Designing an antibody against a MazG domain

The target is the NTP pyrophosphohydrolase MazG putative catalytic core domain-containing protein: MNLDEKIKQHIPQDELLAQLAEECAELSQAALKLRRALTGINPTPVTAEEARKNLVEETADVYNVLGLLLDAEDNAEIYDIIRRKKARWVKRLEG

The starting antibody Fv, with heavy and light chains each numbered sequentially: VH: EVQLVESGGGLIQPGGSLRLSCVVSGFTYMLHVDSWIRQAPGKGLEWVSVIFLLGATSYADSVKGRFTISRDSSQNTLYLQMNSLRAEDTAVYYCAREYLFGAAWGQGTLVTVSS VL: DIQMTQSPSPLSASVGDRVTITCQASQDVGDFLNWYQQKPGKAPKLLIHDATSLQAGVPSRFSGSGSGTDFTFTISSLQPEDIATYYCQQTYGTKRTFGGGTKVEIK

All structures and outcomes here are computer predictions of binding, and none has been measured.

Trial 1. Heavy F52L shrinks an aromatic residue that rests against target N75 and A76. The design ranks about level with the starting antibody, which remains the parent. The leucine touches target A72 and N75, while heavy L54 loses its contact with target L66. A ring appears to be optional here.

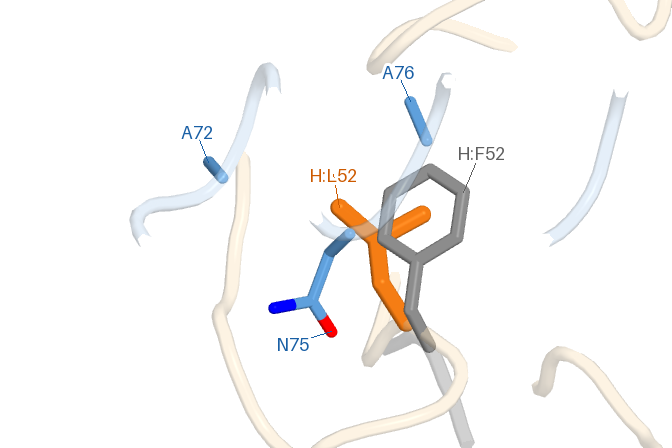
Heavy F52L beside target A72, N75 and A76, with the old side chain gray, the new one orange and target residues blue. These views use one predicted model apiece and draw its polar contacts as dashes; a bond that most other predictions lack is treated as absent in the text.

Trial 2. Heavy E98Y replaces a glutamate that lies against target Y79 and forms a salt bridge with R83, and light T94S trims a threonine touching target A72 and E73. The pair underperforms in silico and is dropped. The model finds no reliable binding arrangement. Losing the charge that complements target R83 is a plausible cause, though neither mutation is tested alone.

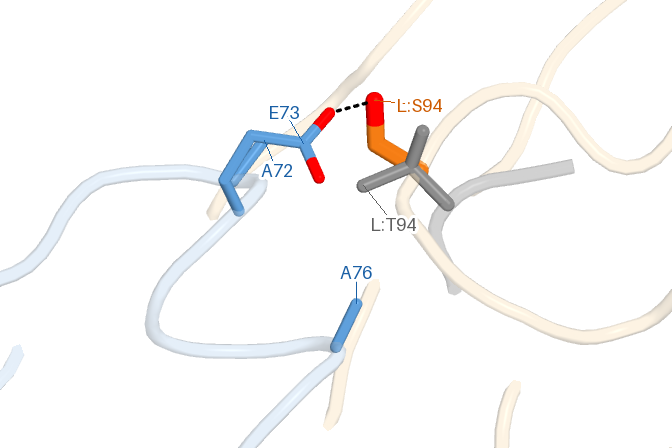
Light T94S with target A72, E73 and A76.

Trial 3. Heavy L53F enlarges a CDR-H2 leucine that contacts target Y63. It ranks better and becomes the parent. The phenylalanine keeps that contact and also reaches target I78 and Y79, so the gain may come from covering more of this hydrophobic stretch of helix.

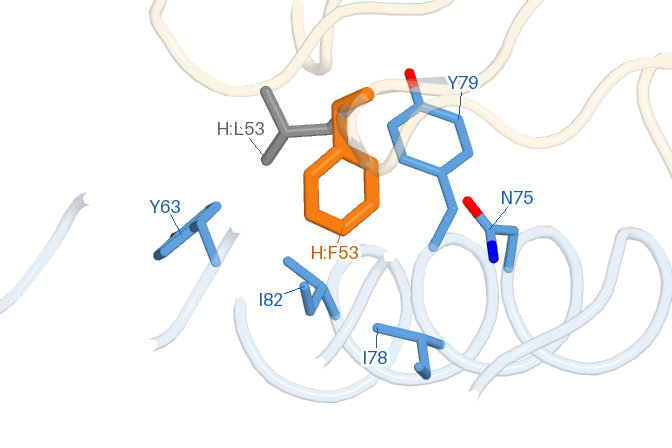
Heavy L53F among target Y63, N75, I78, Y79 and I82.

Trial 4. Heavy F53Q swaps that ring, nestled against target Y63, I78 and Y79, for a polar amide. The prediction is essentially unchanged, and the parent keeps phenylalanine. Glutamine gives up the packing but hydrogen-bonds to the backbone of target N75. The position seems able to contribute through either nonpolar contact or a well-placed hydrogen bond.

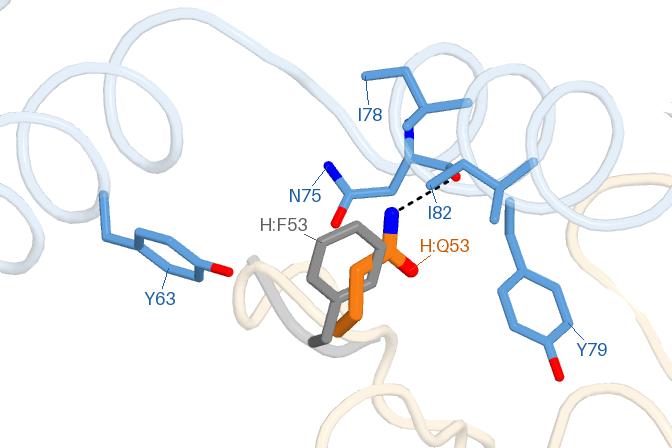
Heavy F53Q with target Y63, N75, I78, Y79 and I82.

Trial 5. Heavy F53M and L54S arrive with heavy T57V and Y99A. In the parent, heavy F53 covers target Y63, I78 and Y79, and heavy L54 contacts target Y63, L66 and N75, with a backbone hydrogen bond to N75. Heavy T57 and Y99 only graze target A72 and Y79, respectively. The design comes out far behind in the prediction and is discarded. No dependable complex emerges. Weakened hydrophobic packing in CDR-H2 may be responsible, but the mutations cannot be separated here.

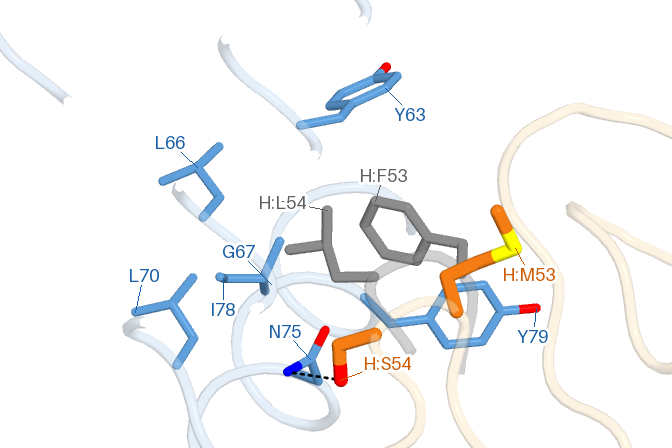
Heavy L54S and F53M near target Y63, L66, G67, L70, N75, I78 and Y79.

Trial 6. Heavy L54H and Y99W are combined with light D50W and T91Q. The heavy positions again involve target Y63, L66, N75 and Y79, while light D50 forms a salt bridge with target R83 and light T91 hydrogen-bonds to it. This set ranks far worse, so the parent stands. The model cannot place the antibody with confidence, perhaps because both the leucine's patch and the polar network around target R83 are disturbed.

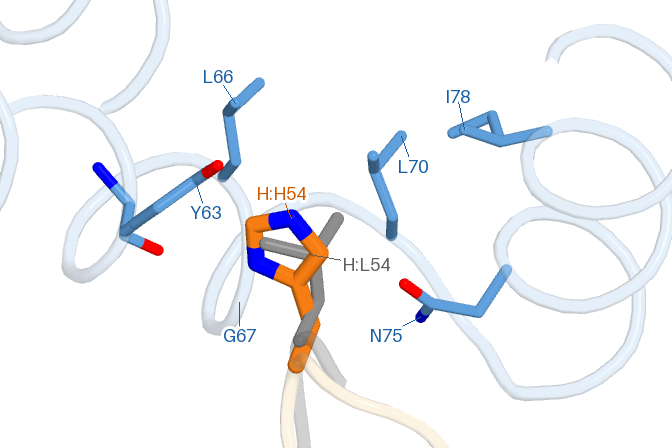
Heavy L54H with target Y63, L66, G67, L70, N75 and I78.

Trial 7. Light Y92K puts a positive charge in CDR-L3, where the tyrosine brushes target D80 and R84. The ranking holds steady, and the mutation is not kept. Lysine only skims target D80, forming no salt bridge, and heavy E98 loses a hydrogen bond to target Y79. A nearby opposite charge apparently offers little unless the two actually pair.

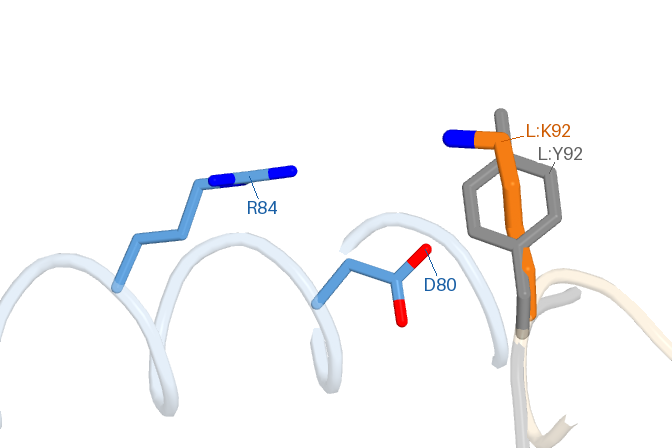
Light Y92K next to target D80 and R84.

Trial 8. Heavy V33F, F52Y and L54F add bulk to residues touching, respectively, target Y79, the N75 and A76 pair, and Y63, L66 and N75. Light T91S shortens a hydrogen-bonding partner of target R83. The combination underperforms by a wide margin in silico and is set aside. Its placement on the target is uncertain. Crowding is a reasonable guess, since the larger side chains go where the parent is already in contact.

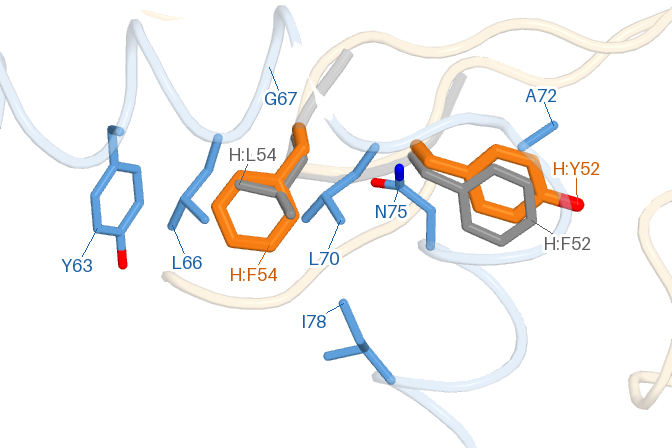
Heavy L54F and F52Y with target Y63, L66, G67, L70, A72, N75 and I78.

Trial 9. Heavy V33R replaces the valine against target Y79, and light G93W replaces a glycine at the edge of target A76 and D80. The result ranks far worse, leaving the parent in place. No convincing complex is predicted. Either large side chain could obstruct the approach to the helix, and arginine also brings charge to a nonpolar contact.

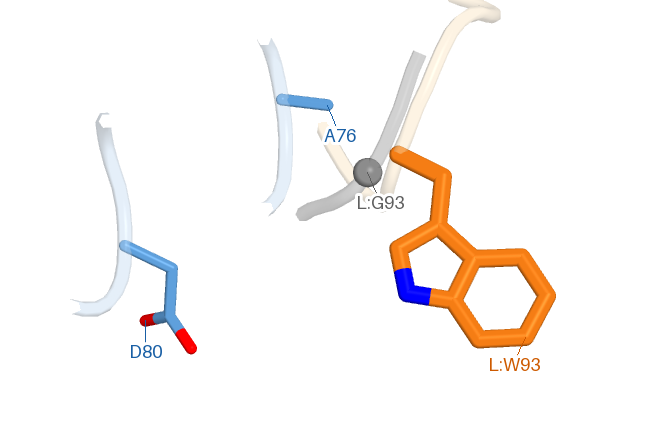
Light G93W near target A76 and D80.

Trial 10. Heavy A56G removes a methyl group touching target D71, A72 and N75, and light T94V replaces the hydroxyl of the threonine against target A72 and E73 with a methyl. Together they outperform the parent in silico and are carried forward. Heavy G56 now makes a backbone hydrogen bond to target N75, while heavy L54 lets go of that residue and heavy E98 loses its hydrogen bond to target Y79. Light V94 keeps the threonine's contacts. Glycine may let the loop settle closer, or valine may better suit target A72.

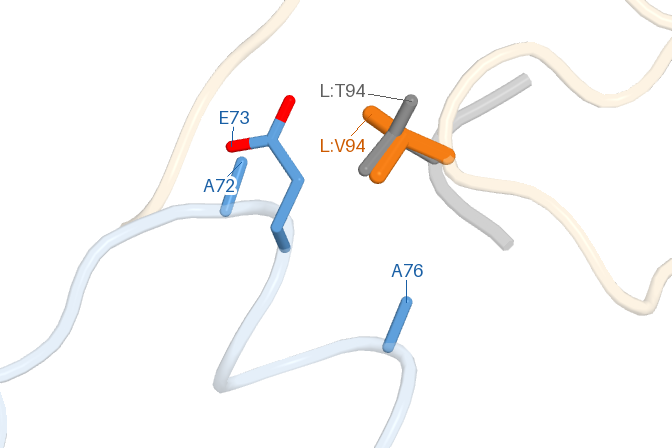
Light T94V against target A72, E73 and A76.

Trial 11. Heavy L54S is now tried alone, replacing the leucine that sits on target Y63 and L66. It comes out far behind in the prediction and is not retained. This mutation by itself leaves the model without a reliable complex, suggesting that the leucine is a hydrophobic anchor. It could account for trial 5, and the histidine and phenylalanine designs hint that shape matters too, although both carried other mutations.

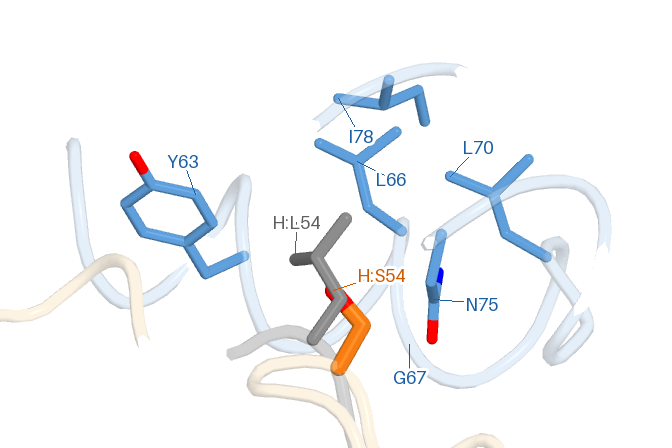
Heavy L54S with target Y63, L66, G67, L70, N75 and I78.

Trial 12. Heavy M30T and L31M alter contacts with target Y63 and I82, respectively. Light F32L replaces a ring spanning target D80, R83 and R84, and light T91F replaces the threonine hydrogen-bonded to target R83. The design ranks worse, and the parent is unchanged. Heavy M31 still reaches target I82, but heavy T30 has no lasting contact and light L32 retains only target D80. Light F91 and heavy F101 lean on target R83, which probably fails to offset the lost hydrogen bonds and packing.

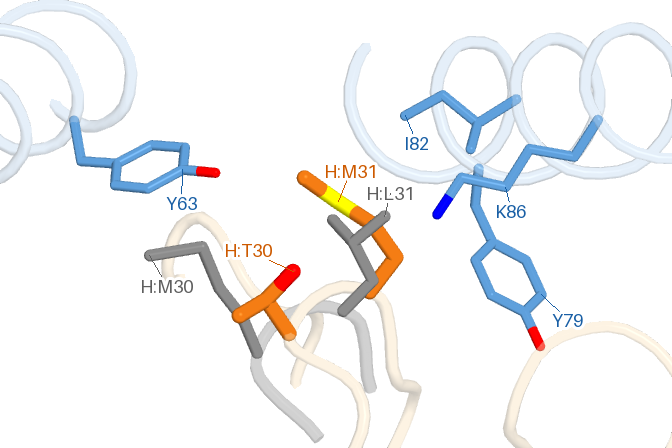
Heavy L31M and M30T near target Y63, Y79, I82 and K86.

Trial 13. Light V94Q puts a longer, polar side chain in place of the valine touching target A72 and E73. It underperforms in silico, so valine stays. Glutamine touches the same residues, and the heavy chain even gains polar interactions with target N75, Y79 and R83, so the contacts do not explain the decline. A compact, branched side chain may simply fit better.

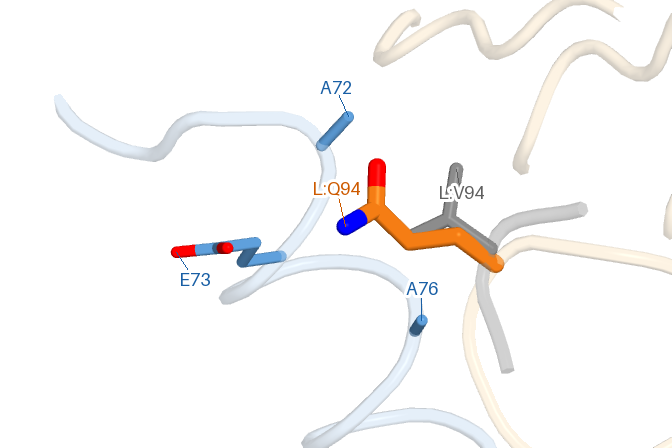
Light V94Q with target A72, E73 and A76.

Trial 14. Light G30Y adds a ring to CDR-L1, where the glycine has no consistent contact with the target. The design comes out even with the parent and is not adopted. The tyrosine does lie against target R84, but that extra contact seems to be worth little by itself.

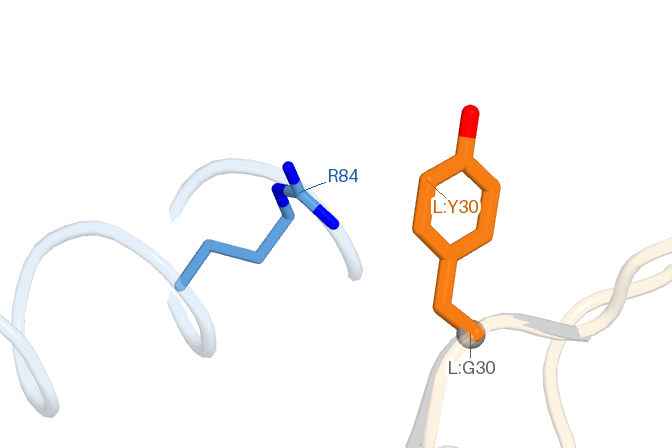
Light G30Y beside target R84.

Trial 15. Light G30Y and Y92K return alongside heavy Y99S and F101Y. In the parent, light G30 makes no stable contact and light Y92 rests on target D80, while heavy Y99 grazes target Y79 and heavy F101 grazes target K86 and A87. This combination comes out ahead in the prediction and becomes the parent. Heavy S99 and light G93 gain backbone hydrogen bonds to target Y79 and D80, respectively. Light Y30 meets target R84, light K92 only brushes target D80, and heavy Y101 has no persistent contact. Each light mutation made little difference alone, so the gain probably involves the heavy mutations or their combination with the light ones.

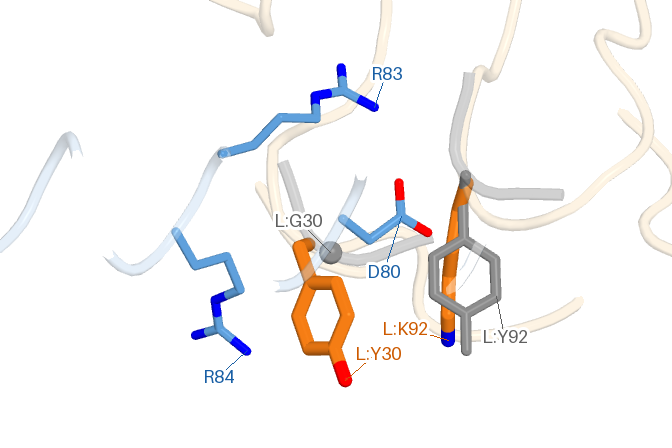
Light Y92K and G30Y with target D80, R83 and R84.

Trial 16. Heavy Y29G and H32Y change CDR-H1 residues with no regular target contact, while heavy G55R and S58A change CDR-H2 residues that just reach target N75 and A72, respectively. The design ranks better and is kept. Heavy R55 forms a salt bridge with target D4, hydrogen-bonds to the side chain and backbone of target N64, and lies along target G67. Heavy F52 picks up target A72, and the other mutated positions remain marginal or out of contact. The arginine's reach onto fresh surface is the likeliest explanation, though it is never tested alone.

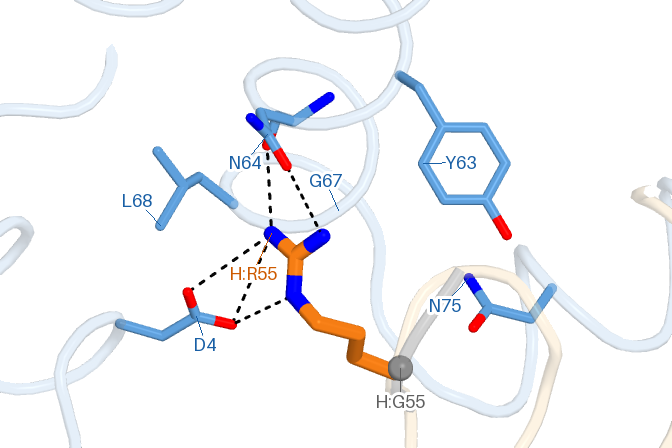
Heavy G55R with target D4, Y63, N64, G67, L68 and N75.

The trial 16 design is the best overall, ranking far better than the starting antibody with a confidently predicted interface: VH: EVQLVESGGGLIQPGGSLRLSCVVSGFTGMLYVDSWIRQAPGKGLEWVSVIFFLRGTAYADSVKGRFTISRDSSQNTLYLQMNSLRAEDTAVYYCARESLYGAAWGQGTLVTVSS VL: DIQMTQSPSPLSASVGDRVTITCQASQDVYDFLNWYQQKPGKAPKLLIHDATSLQAGVPSRFSGSGSGTDFTFTISSLQPEDIATYYCQQTKGVKRTFGGGTKVEIK

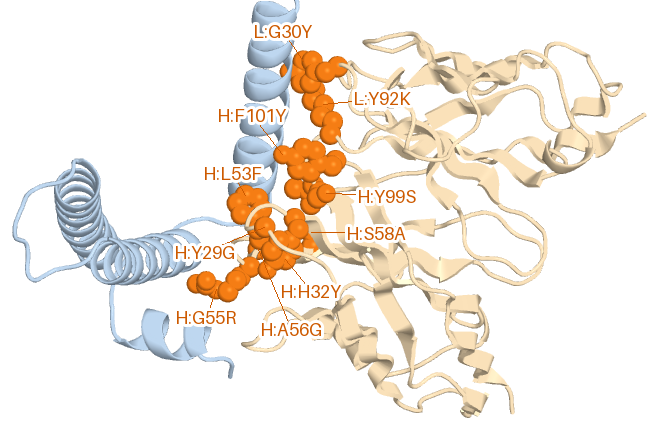
The final complex, with the target pale blue, the antibody pale orange and side chains that differ from the start as orange spheres.

The predictions favor hydrophobic cover for target Y63, L66, I78, Y79 and I82. Leucine at heavy 54 is the best-supported requirement. Phenylalanine at heavy 53 improves on leucine, although a hydrogen-bonding glutamine does about as well, and heavy M30, L31 and V33 complete the patch.

Around target R83, the favored designs keep acidic heavy E98 and light D50, hydrogen-bonding light T91, and packing from light F32 and heavy L100. Compact valine at light 94 suits target A72 and E73. Small residues at heavy 56, heavy 99 and light 93 accompany backbone hydrogen bonds to target N75, Y79 and D80, and arginine at heavy 55 extends the interface to target D4 and N64. Much of this rests on mutations made in groups.

The predictions argue against serine at heavy 54 and glutamine at light 94. More tentatively, they discourage bulky residues at heavy 33 or light 93 and removing the polar partners of target R83.